Q: What chemical problem does Pseudomonas phage baseplate assembly protein V pose for a nanobody?

A: The site mixes charged arginines, polar threonines and exposed hydrophobic side chains across helix, strands and loops. A binder must repay the cost of stripping water from the polar groups it covers. All structures and binding effects here are a model's predictions, not measurements.

Q: The target sequence is: MNSIAEILRLLENLIRFGTVAEVQHAPPRVRVKTGELTTTWLPWLAFRAGADQEWDPPTVGEQVLLLSPSGQLANGVAITGLFSDQIPANGDRAAL

The starting nanobody is: QVQLVESGGGLVQAGGSLRLSCAASRSISSLPLIGWYRQAPGKQRELVADIMSDGNIYYADSVKGRFTIARDNAKNTAYLQMNSLKPEDTAVYYCNAEEGYLDAKELWGQGTQVTVSS

Computed backbone of the complex, before any changes:
């Protein structure tokens, strides 16, 4: 039986904010800085990754969400593309 | 702290086979990532193949269909089976691993020479 402390730890790891620390293109992976720590190489999510593929790699400093199913960091995936104060959006209205 | 020791390199004729081994000083079943890089003279080190703890495997395009990566958790050893070797496979091959998923540490072996003669 998991303790309450262990359950809270797993919940914290489900979704974490972070920034891209390093990028690997082959295979497509990133290391993510989250809090004071930097992850191992994790895949990033592409919009299309089947027969059609999107190739728009993240860049260092880009804000991401780190998703870990069941709080298991072994299965972590980075979802890129969050605007942040470090790298603000280049648009400021509904259409450009 | 985990240490990695490679073995199995050597001289082989083109078309031949070699099997590289990477023995870890502790259990490899807990490592998020273990694999092989190679570096030919005058070139940058390149990722050849790796295997993640969830079983996902990557092969560089230059080695797909010829190389096979595997791990034997009971022996704490990762293997790179290299078949149909070509002279361009000549390089120093390095075992590489990640220790830990959060606050990961990168581990490297000392390297083993593979030379493929024509």
């Amino acid at each position: 039986m998991n303790s309450i402390a262990e359950i809270l730890r797993l919940l914290e790891n489900l979704i974490r904010f972070g920034t891209v620390a390093e990028v690997q293109h082959a295979p497509p992976r990133v290391r993510v800085k989250t809090g004071e720590l930097t992850t191992t190489w994790l895949p990033w999510l592409a919009f299309r990754a089947g027969a059609d593929q999107e190739w728009d790699p993240p860049t260092v400093g880009e804000q991401v969400l780190l998703l870990s199913p069941s709080g298991q960091l072994a299965n972590g995936v980075a979802i890129t593309g969050l605007f942040s104060d470090q790298i603000p959006a280049n648009g400021d209205r509904a259409a450009l | 702290q985990v240490q990695l020791v490679e073995s199995g390199g050597g001289l082989v004729q083109a078309g031949g086979s070699l099997r590289l081994s990477c023995a870890a000083s502790r259990s490899i079943s807990s490592l998020p990532l273990i694999g092989w890089y190679r570096q030919a003279p005058g070139k940058q080190r390149e990722l050849v193949a790796d295997i993640m703890s969830d079983g996902n495997i990557y092969y560089a395009d230059s080695v797909k269909g010829r190389f096979t990566i595997a791990r034997d958790n009971a022996k704490n050893t990762a293997y790179l089976q290299m078949n149909s070797l070509k002279p361009e496979d000549t390089a120093v091959y390095y075992c590489n691993a990640e220790e830990g998923y959060l606050d990961a540490k990168e581990l490297w072996g000392q390297g083993t020479q593979v030379t493929v003669s024509s």

How are residues numbered?

A: Sequentially along each chain, without an antibody numbering scheme. Every change is in the binder.

Q: The first trial is S53Q/A104G, in CDR2 and CDR3. What happens?

A: The start has no reliable pose, so neither old residue has contacts to describe. Predicted binding is reduced, and the pose stays uncertain.

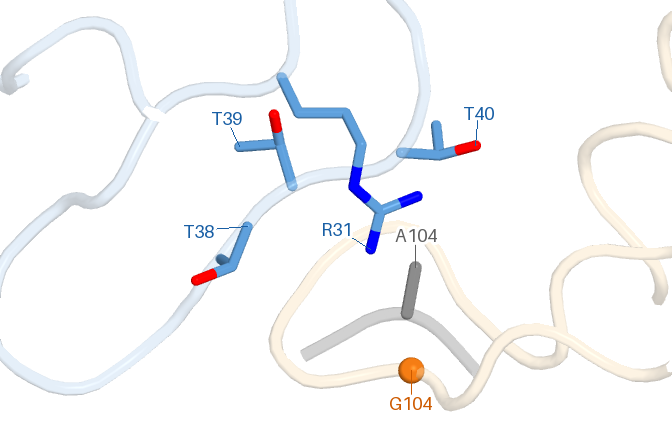
A104G is shown near target R31 and T38 to T40, with old side chains gray, new ones orange and target residues blue. These views use one predicted model apiece and draw its polar contacts as dashes; some don't hold up in repeat predictions, and the text doesn't count them.

Q: What about pairing A104G with L33R, in CDR1?

A: This is predicted to destabilize the complex, again without a dependable pose. Glycine may make CDR3 too flexible, but A104G is never tried alone.

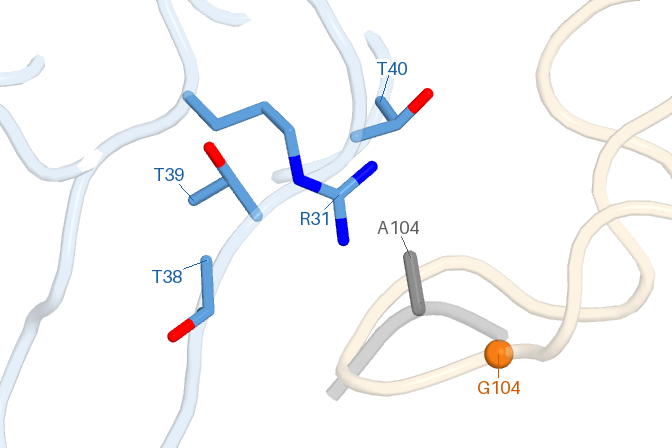
A104G is shown with target R31, T38, T39 and T40.

Q: And D50Y/Y101H, in CDR2 and CDR3?

A: Predicted binding is reduced relative to the start. No trustworthy contacts explain why.

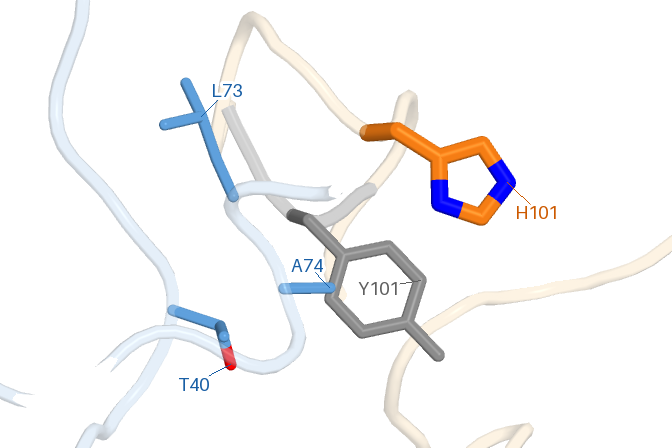
Y101H is shown with target T40, L73 and A74.

Q: And L33M/D50Y?

A: Predicted binding is reduced, with placement still unresolved. Both D50Y variants remove a negative charge, which might matter against these arginines.

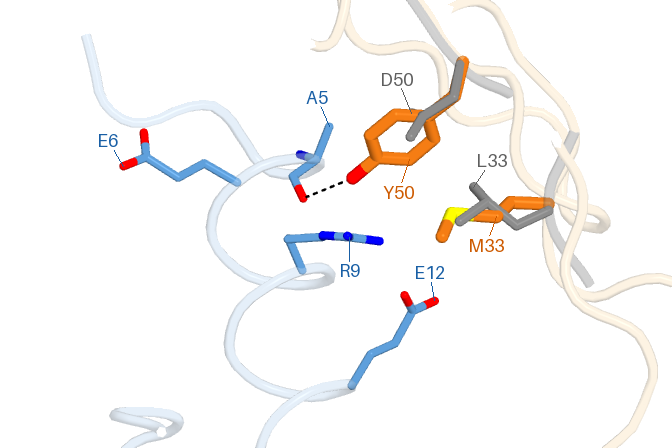
D50Y/L33M is shown with target A5, E6, R9 and E12, the old binder laid onto the new pose.

Q: What does L33M/D54N/L102D do, with a change in each CDR?

A: Predicted binding is improved over the start, making this the running best. A pose emerges in which D102 forms a salt bridge with target R9, hydrogen-bonds to N13 on the same helix and rests against L73. M33 grazes target T40 and W41, while N54 has no consistent partner. Aspartate's match to the helix is a plausible cause, though not isolated.

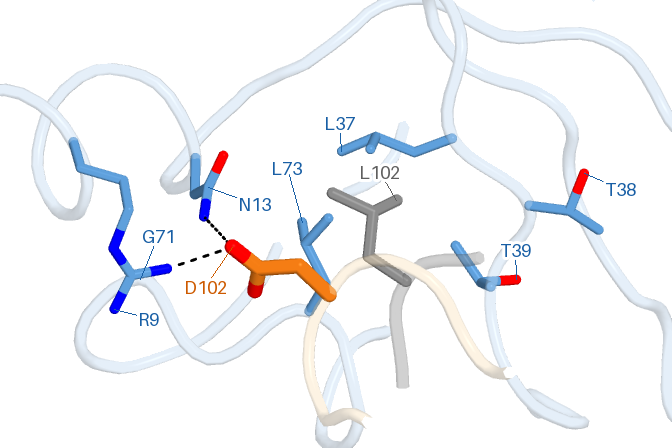
L102D is shown with target R9, N13, L37 to T39, G71 and L73.

Q: Building on that, what about Y101I/A104V?

A: Y101 has a backbone hydrogen bond with target A74. A104's backbone bonds to target R31 and T38, and it lies against T39 and T40. The pair is predicted to stabilize the complex and is carried forward. I101 only brushes target R9, while V104 keeps the T38 bond and T40 contact. Both side chains are beta-branched and might stiffen CDR3, but the contacts alone do not explain the gain.

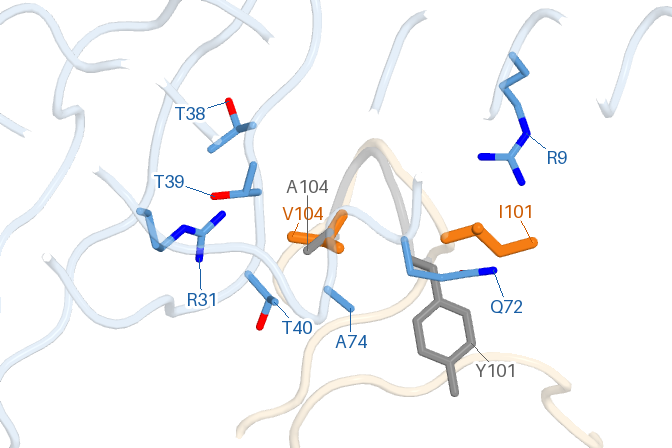
A104V/Y101I is shown with target R9, R31, T38 to T40, Q72 and A74.

Q: How does E98A/D102T fare?

A: In CDR3, E98 pairs with target R31 and both hydrogen-bonds to and leans on T40, while D102 engages R9, N13 and L73. Predicted binding is greatly reduced, and no reliable pose remains. Neither replacement can form a salt bridge, the likely cost.

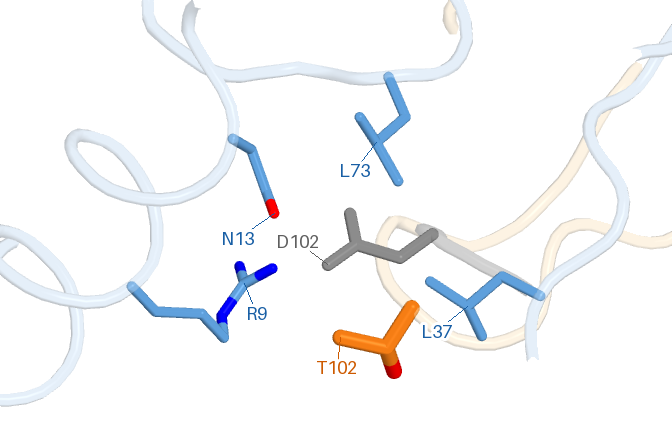
D102T is shown with target R9, N13, L37 and L73.

Q: And Y58F/D103V?

A: Y58, in CDR2, lies against target A26 and P27 and hydrogen-bonds to the A26 backbone. D103 touches target L37 and bonds to the T38 backbone. The changes are predicted to destabilize the complex severely, leaving the pose uncertain. Both remove side-chain oxygens that probably secure these target loops.

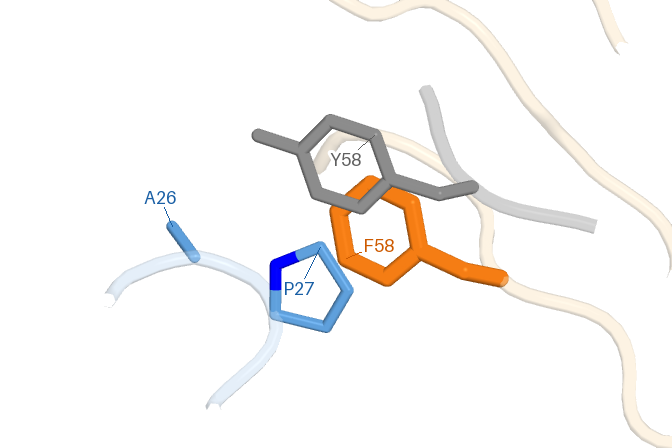
Y58F is shown with target A26 and P27.

Q: What about D50I/E98Q?

A: D50 forms a salt bridge with target R29, as E98 does with R31. Predicted binding is reduced. The binder adopts a different pose, with I50 against target A5 and Q98 hydrogen-bonded to R9. The two acids may be what positions it over the strand arginines.

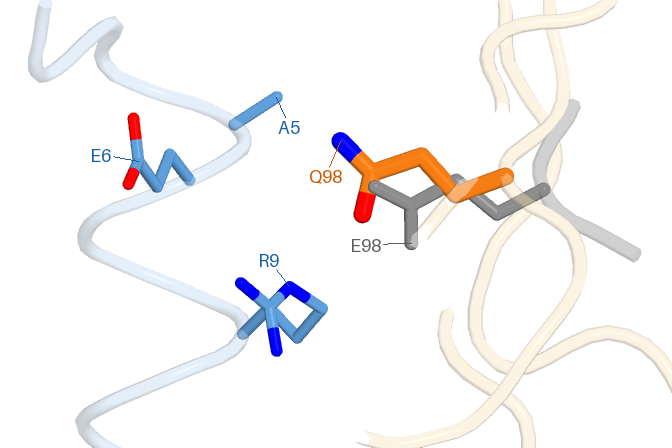
E98Q is shown with target A5, E6 and R9, the old binder laid onto the new pose.

Q: And S30I/M33I/V104A?

A: S30, in CDR1, has no regular partner, M33 skims target T40 and W41, and V104 meets T38 and T40. Predicted binding is sharply reduced, with no dependable pose. An earlier design docks with A104, so suspicion extends to the CDR1 isoleucines, but the cause is unresolved.

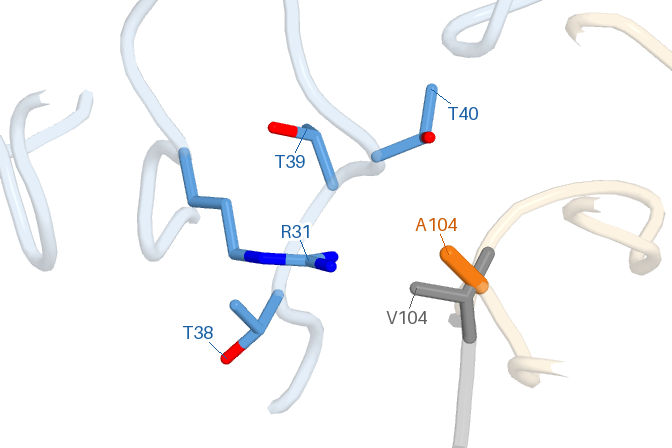
V104A is shown with target R31, T38, T39 and T40.

Q: What does Y58H/D102S do?

A: Y58 holds the target's A26–P27 loop, and D102 its R9 and N13. A large destabilization is predicted, and the placement becomes unreliable. Both replacements are polar, but histidine lacks tyrosine's reach and serine lacks aspartate's charge, so polarity alone seems insufficient.

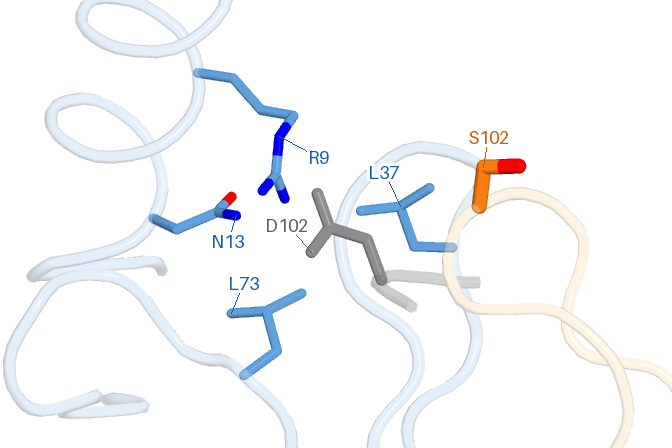
D102S is shown with target R9, N13, L37 and L73, the variant laid onto the earlier design's pose.

Q: And D50W/D102I?

A: These aspartates pair with target R29 and R9, respectively. Predicted binding is much reduced, with no credible pose. Hydrophobic bulk presumably leaves the arginines without partners.

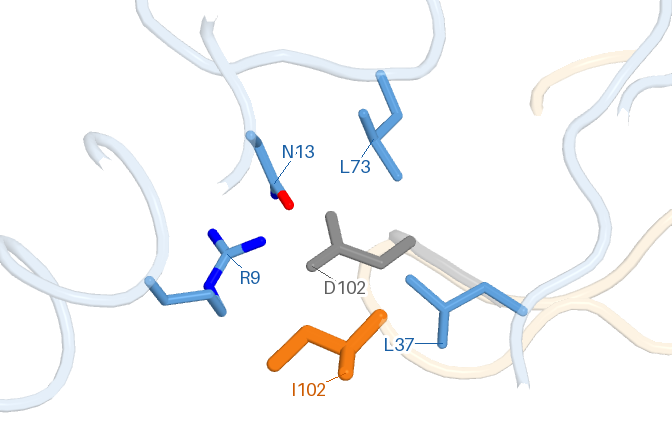
D102I is shown with target R9, N13, L37 and L73, the variant laid onto the earlier design's pose.

Q: What about L31F/E98D?

A: L31, in CDR1, makes no lasting contact, while E98 engages target R31 and T40. Predicted binding is greatly improved, and this becomes the running best. D98 keeps those interactions, F31 still has no consistent partner, and binder P32 now meets target A74. The shorter acid may seat the binder closer, or F31 may reshape CDR1; the trial cannot separate them.

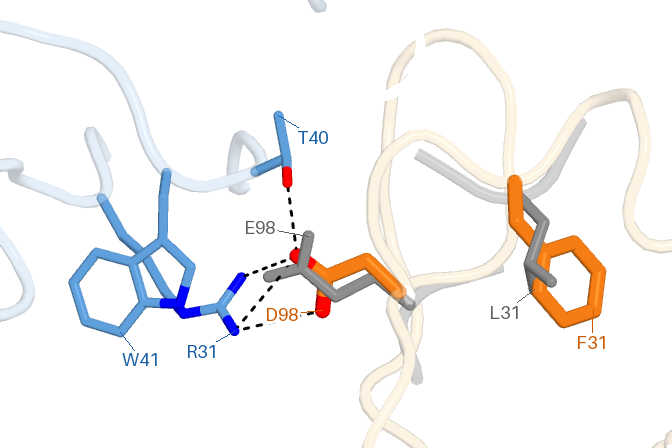
E98D/L31F is shown with target R31, T40 and W41.

Q: From there, how does S53R/D103L fare?

A: S53 just reaches target A74, and D103 contacts L37 and the T38 backbone. The pair is predicted to destabilize the complex. R53 finds no steady partner. L103 still touches target L37 but cannot supply the hydrogen bond, and the bonds from D102 to target N13 and V104 to target T38 also vanish. D103 may therefore hold its neighbours in place.

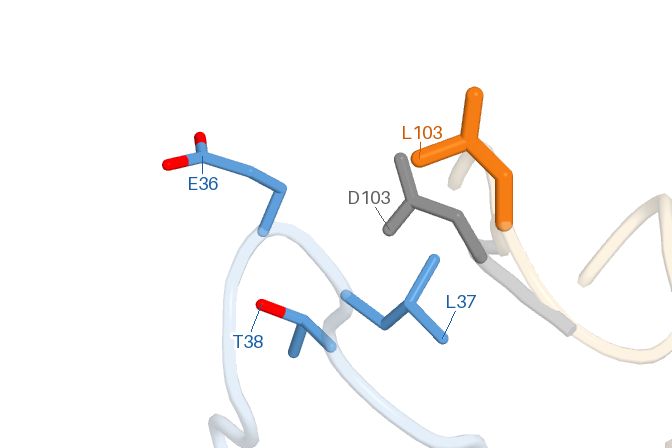
D103L is shown with target E36, L37 and T38.

Q: And S53N/Y58H/D102L?

A: S53 grazes target A74, Y58 holds A26 and P27, and D102 engages R9, N13 and L73. Predicted binding is reduced by a wide margin. N53 still grazes A74, H58 retains only P27, and L102 nestles against target L37 and L73. Binder I101 gains contact with target L73 and T40, including a backbone bond. However, binder P32 leaves target A74, M52 leaves W41, and D103 loses its T38 bond. The new packing apparently cannot repay these losses.

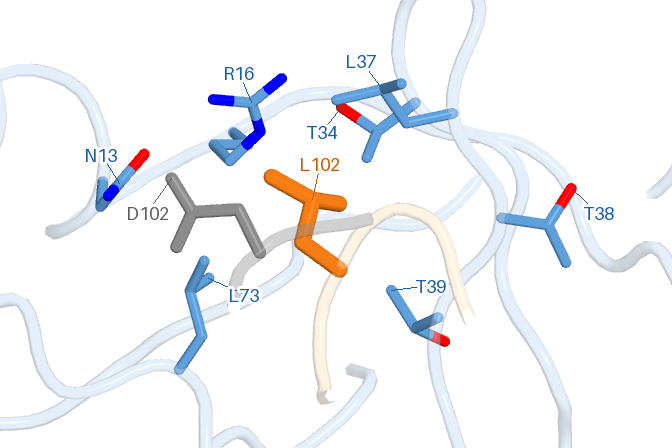
D102L is shown with target N13, R16, T34, L37 to T39 and L73.

Q: What about M33W/D50E/D102L?

A: M33 now rests on target W41, while D50 and D102 pair with R29 and R9. Predicted binding is heavily reduced, and no reliable pose survives. E50 keeps its charge, but L102 does not, and the larger W33 and E50 may crowd the interface.

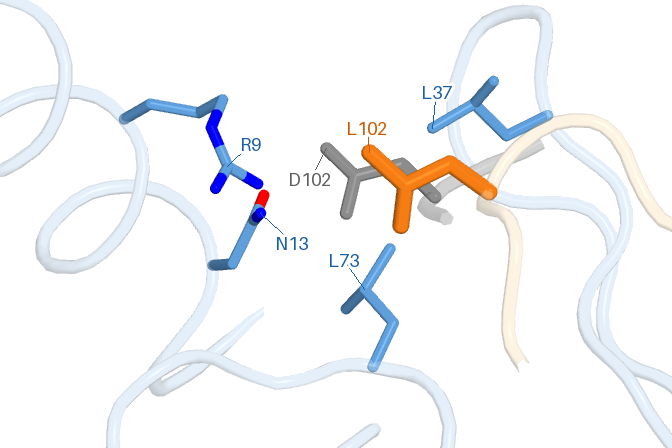
D102L is shown with target R9, N13, L37 and L73.

Q: And D98E/I101L?

A: D98 engages target R31 and T40, and I101 lightly touches R9. These changes are predicted to destabilize the complex strongly. E98 keeps the same interactions and L101 lies against R9, but binder P32 loses target A74. That contact arrives with D98 and leaves with it, suggesting that acid length matters, although L101 may contribute.

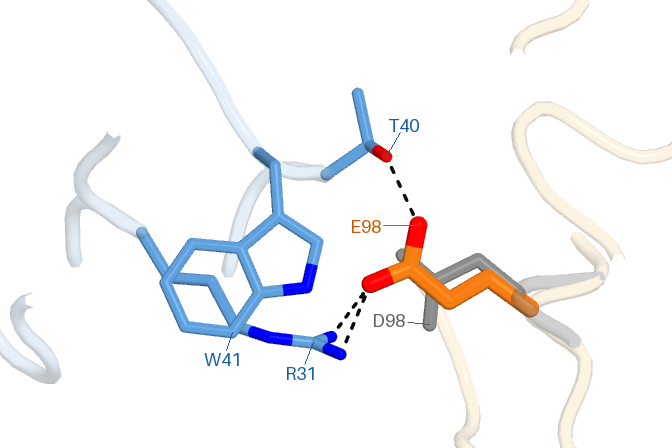
D98E is shown with target R31, T40 and W41.

Q: What does M33L/D102L do?

A: M33 contacts target W41, and D102 contacts R9, N13 and L73. Predicted binding is greatly reduced. L33 keeps W41, while L102 settles against target L37 and L73. The gains at binder I101 and losses at P32, M52 and D103 repeat those with S53N/Y58H/D102L, pointing to the shared leucine as the likely cause.

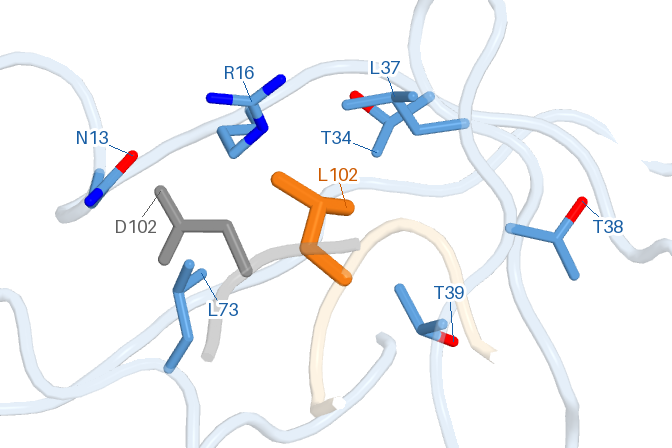
D102L is shown with target N13, R16, T34, L37 to T39 and L73.

Q: And N54D/D102N/D103I?

A: N54 brushes target N75, D102 holds R9 and N13 beside L73, and D103 contacts L37 and T38. Predicted binding is far reduced. D54 has no steady partner, N102 gives up the helix and bonds to the target L73 backbone, and I103 retains only L37. Binder V104 loses its T38 bond, and binder E106 approaches the like-charged target E22. Asparagine's similar shape does not appear to replace aspartate's charge, though the other changes cloud that inference.

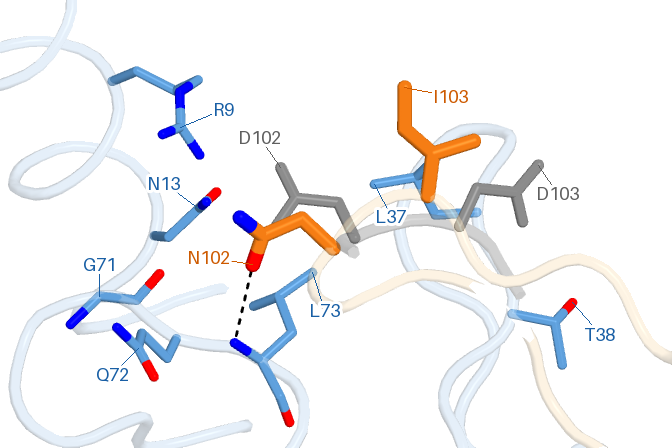
D102N/D103I is shown with target R9, N13, L37, T38 and G71 to L73.

Q: Which design is best overall?

A: The one carrying L31F/L33M/D54N/E98D/Y101I/L102D/A104V. Its predicted binding is greatly improved over the start, with moderate confidence in the interface.

Its sequence is: QVQLVESGGGLVQAGGSLRLSCAASRSISSFPMIGWYRQAPGKQRELVADIMSNGNIYYADSVKGRFTIARDNAKNTAYLQMNSLKPEDTAVYYCNADEGIDDVKELWGQGTQVTVSS

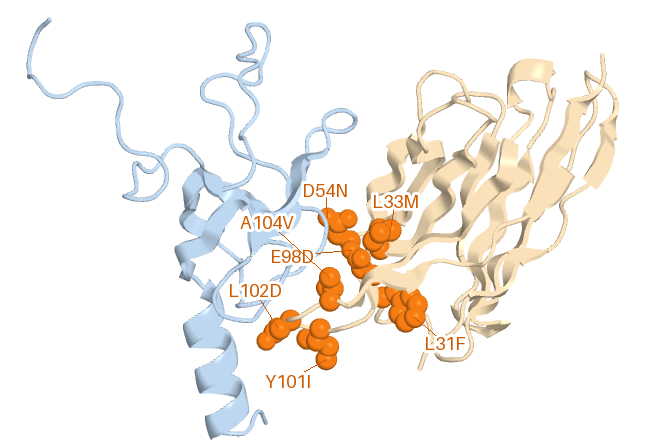
The whole complex shows the target in pale blue, the binder in pale orange and side chains differing from the start as orange spheres.

Q: What does this target want from a binder?

A: The predictions favor acids facing its arginines: binder D102 at target R9, D50 at R29, and D98 and E106 at R31, with aspartate apparently preferable to glutamate at 98. They also favor hydrogen bonds from binder Y58 to the target A26 backbone, framework Y37 to Q24, and D103 and the V104 backbone to T38. Modest nonpolar side chains complete the interface, with binder M33 and M52 on target W41, P32 on T40 and A74, and V104 on T39 and T40.

They disfavor neutralizing binder positions 50, 98, 102 or 103, or replacing Y58, even where new hydrophobic contacts appear. Because the changes come in groups, each single-position preference remains an inference.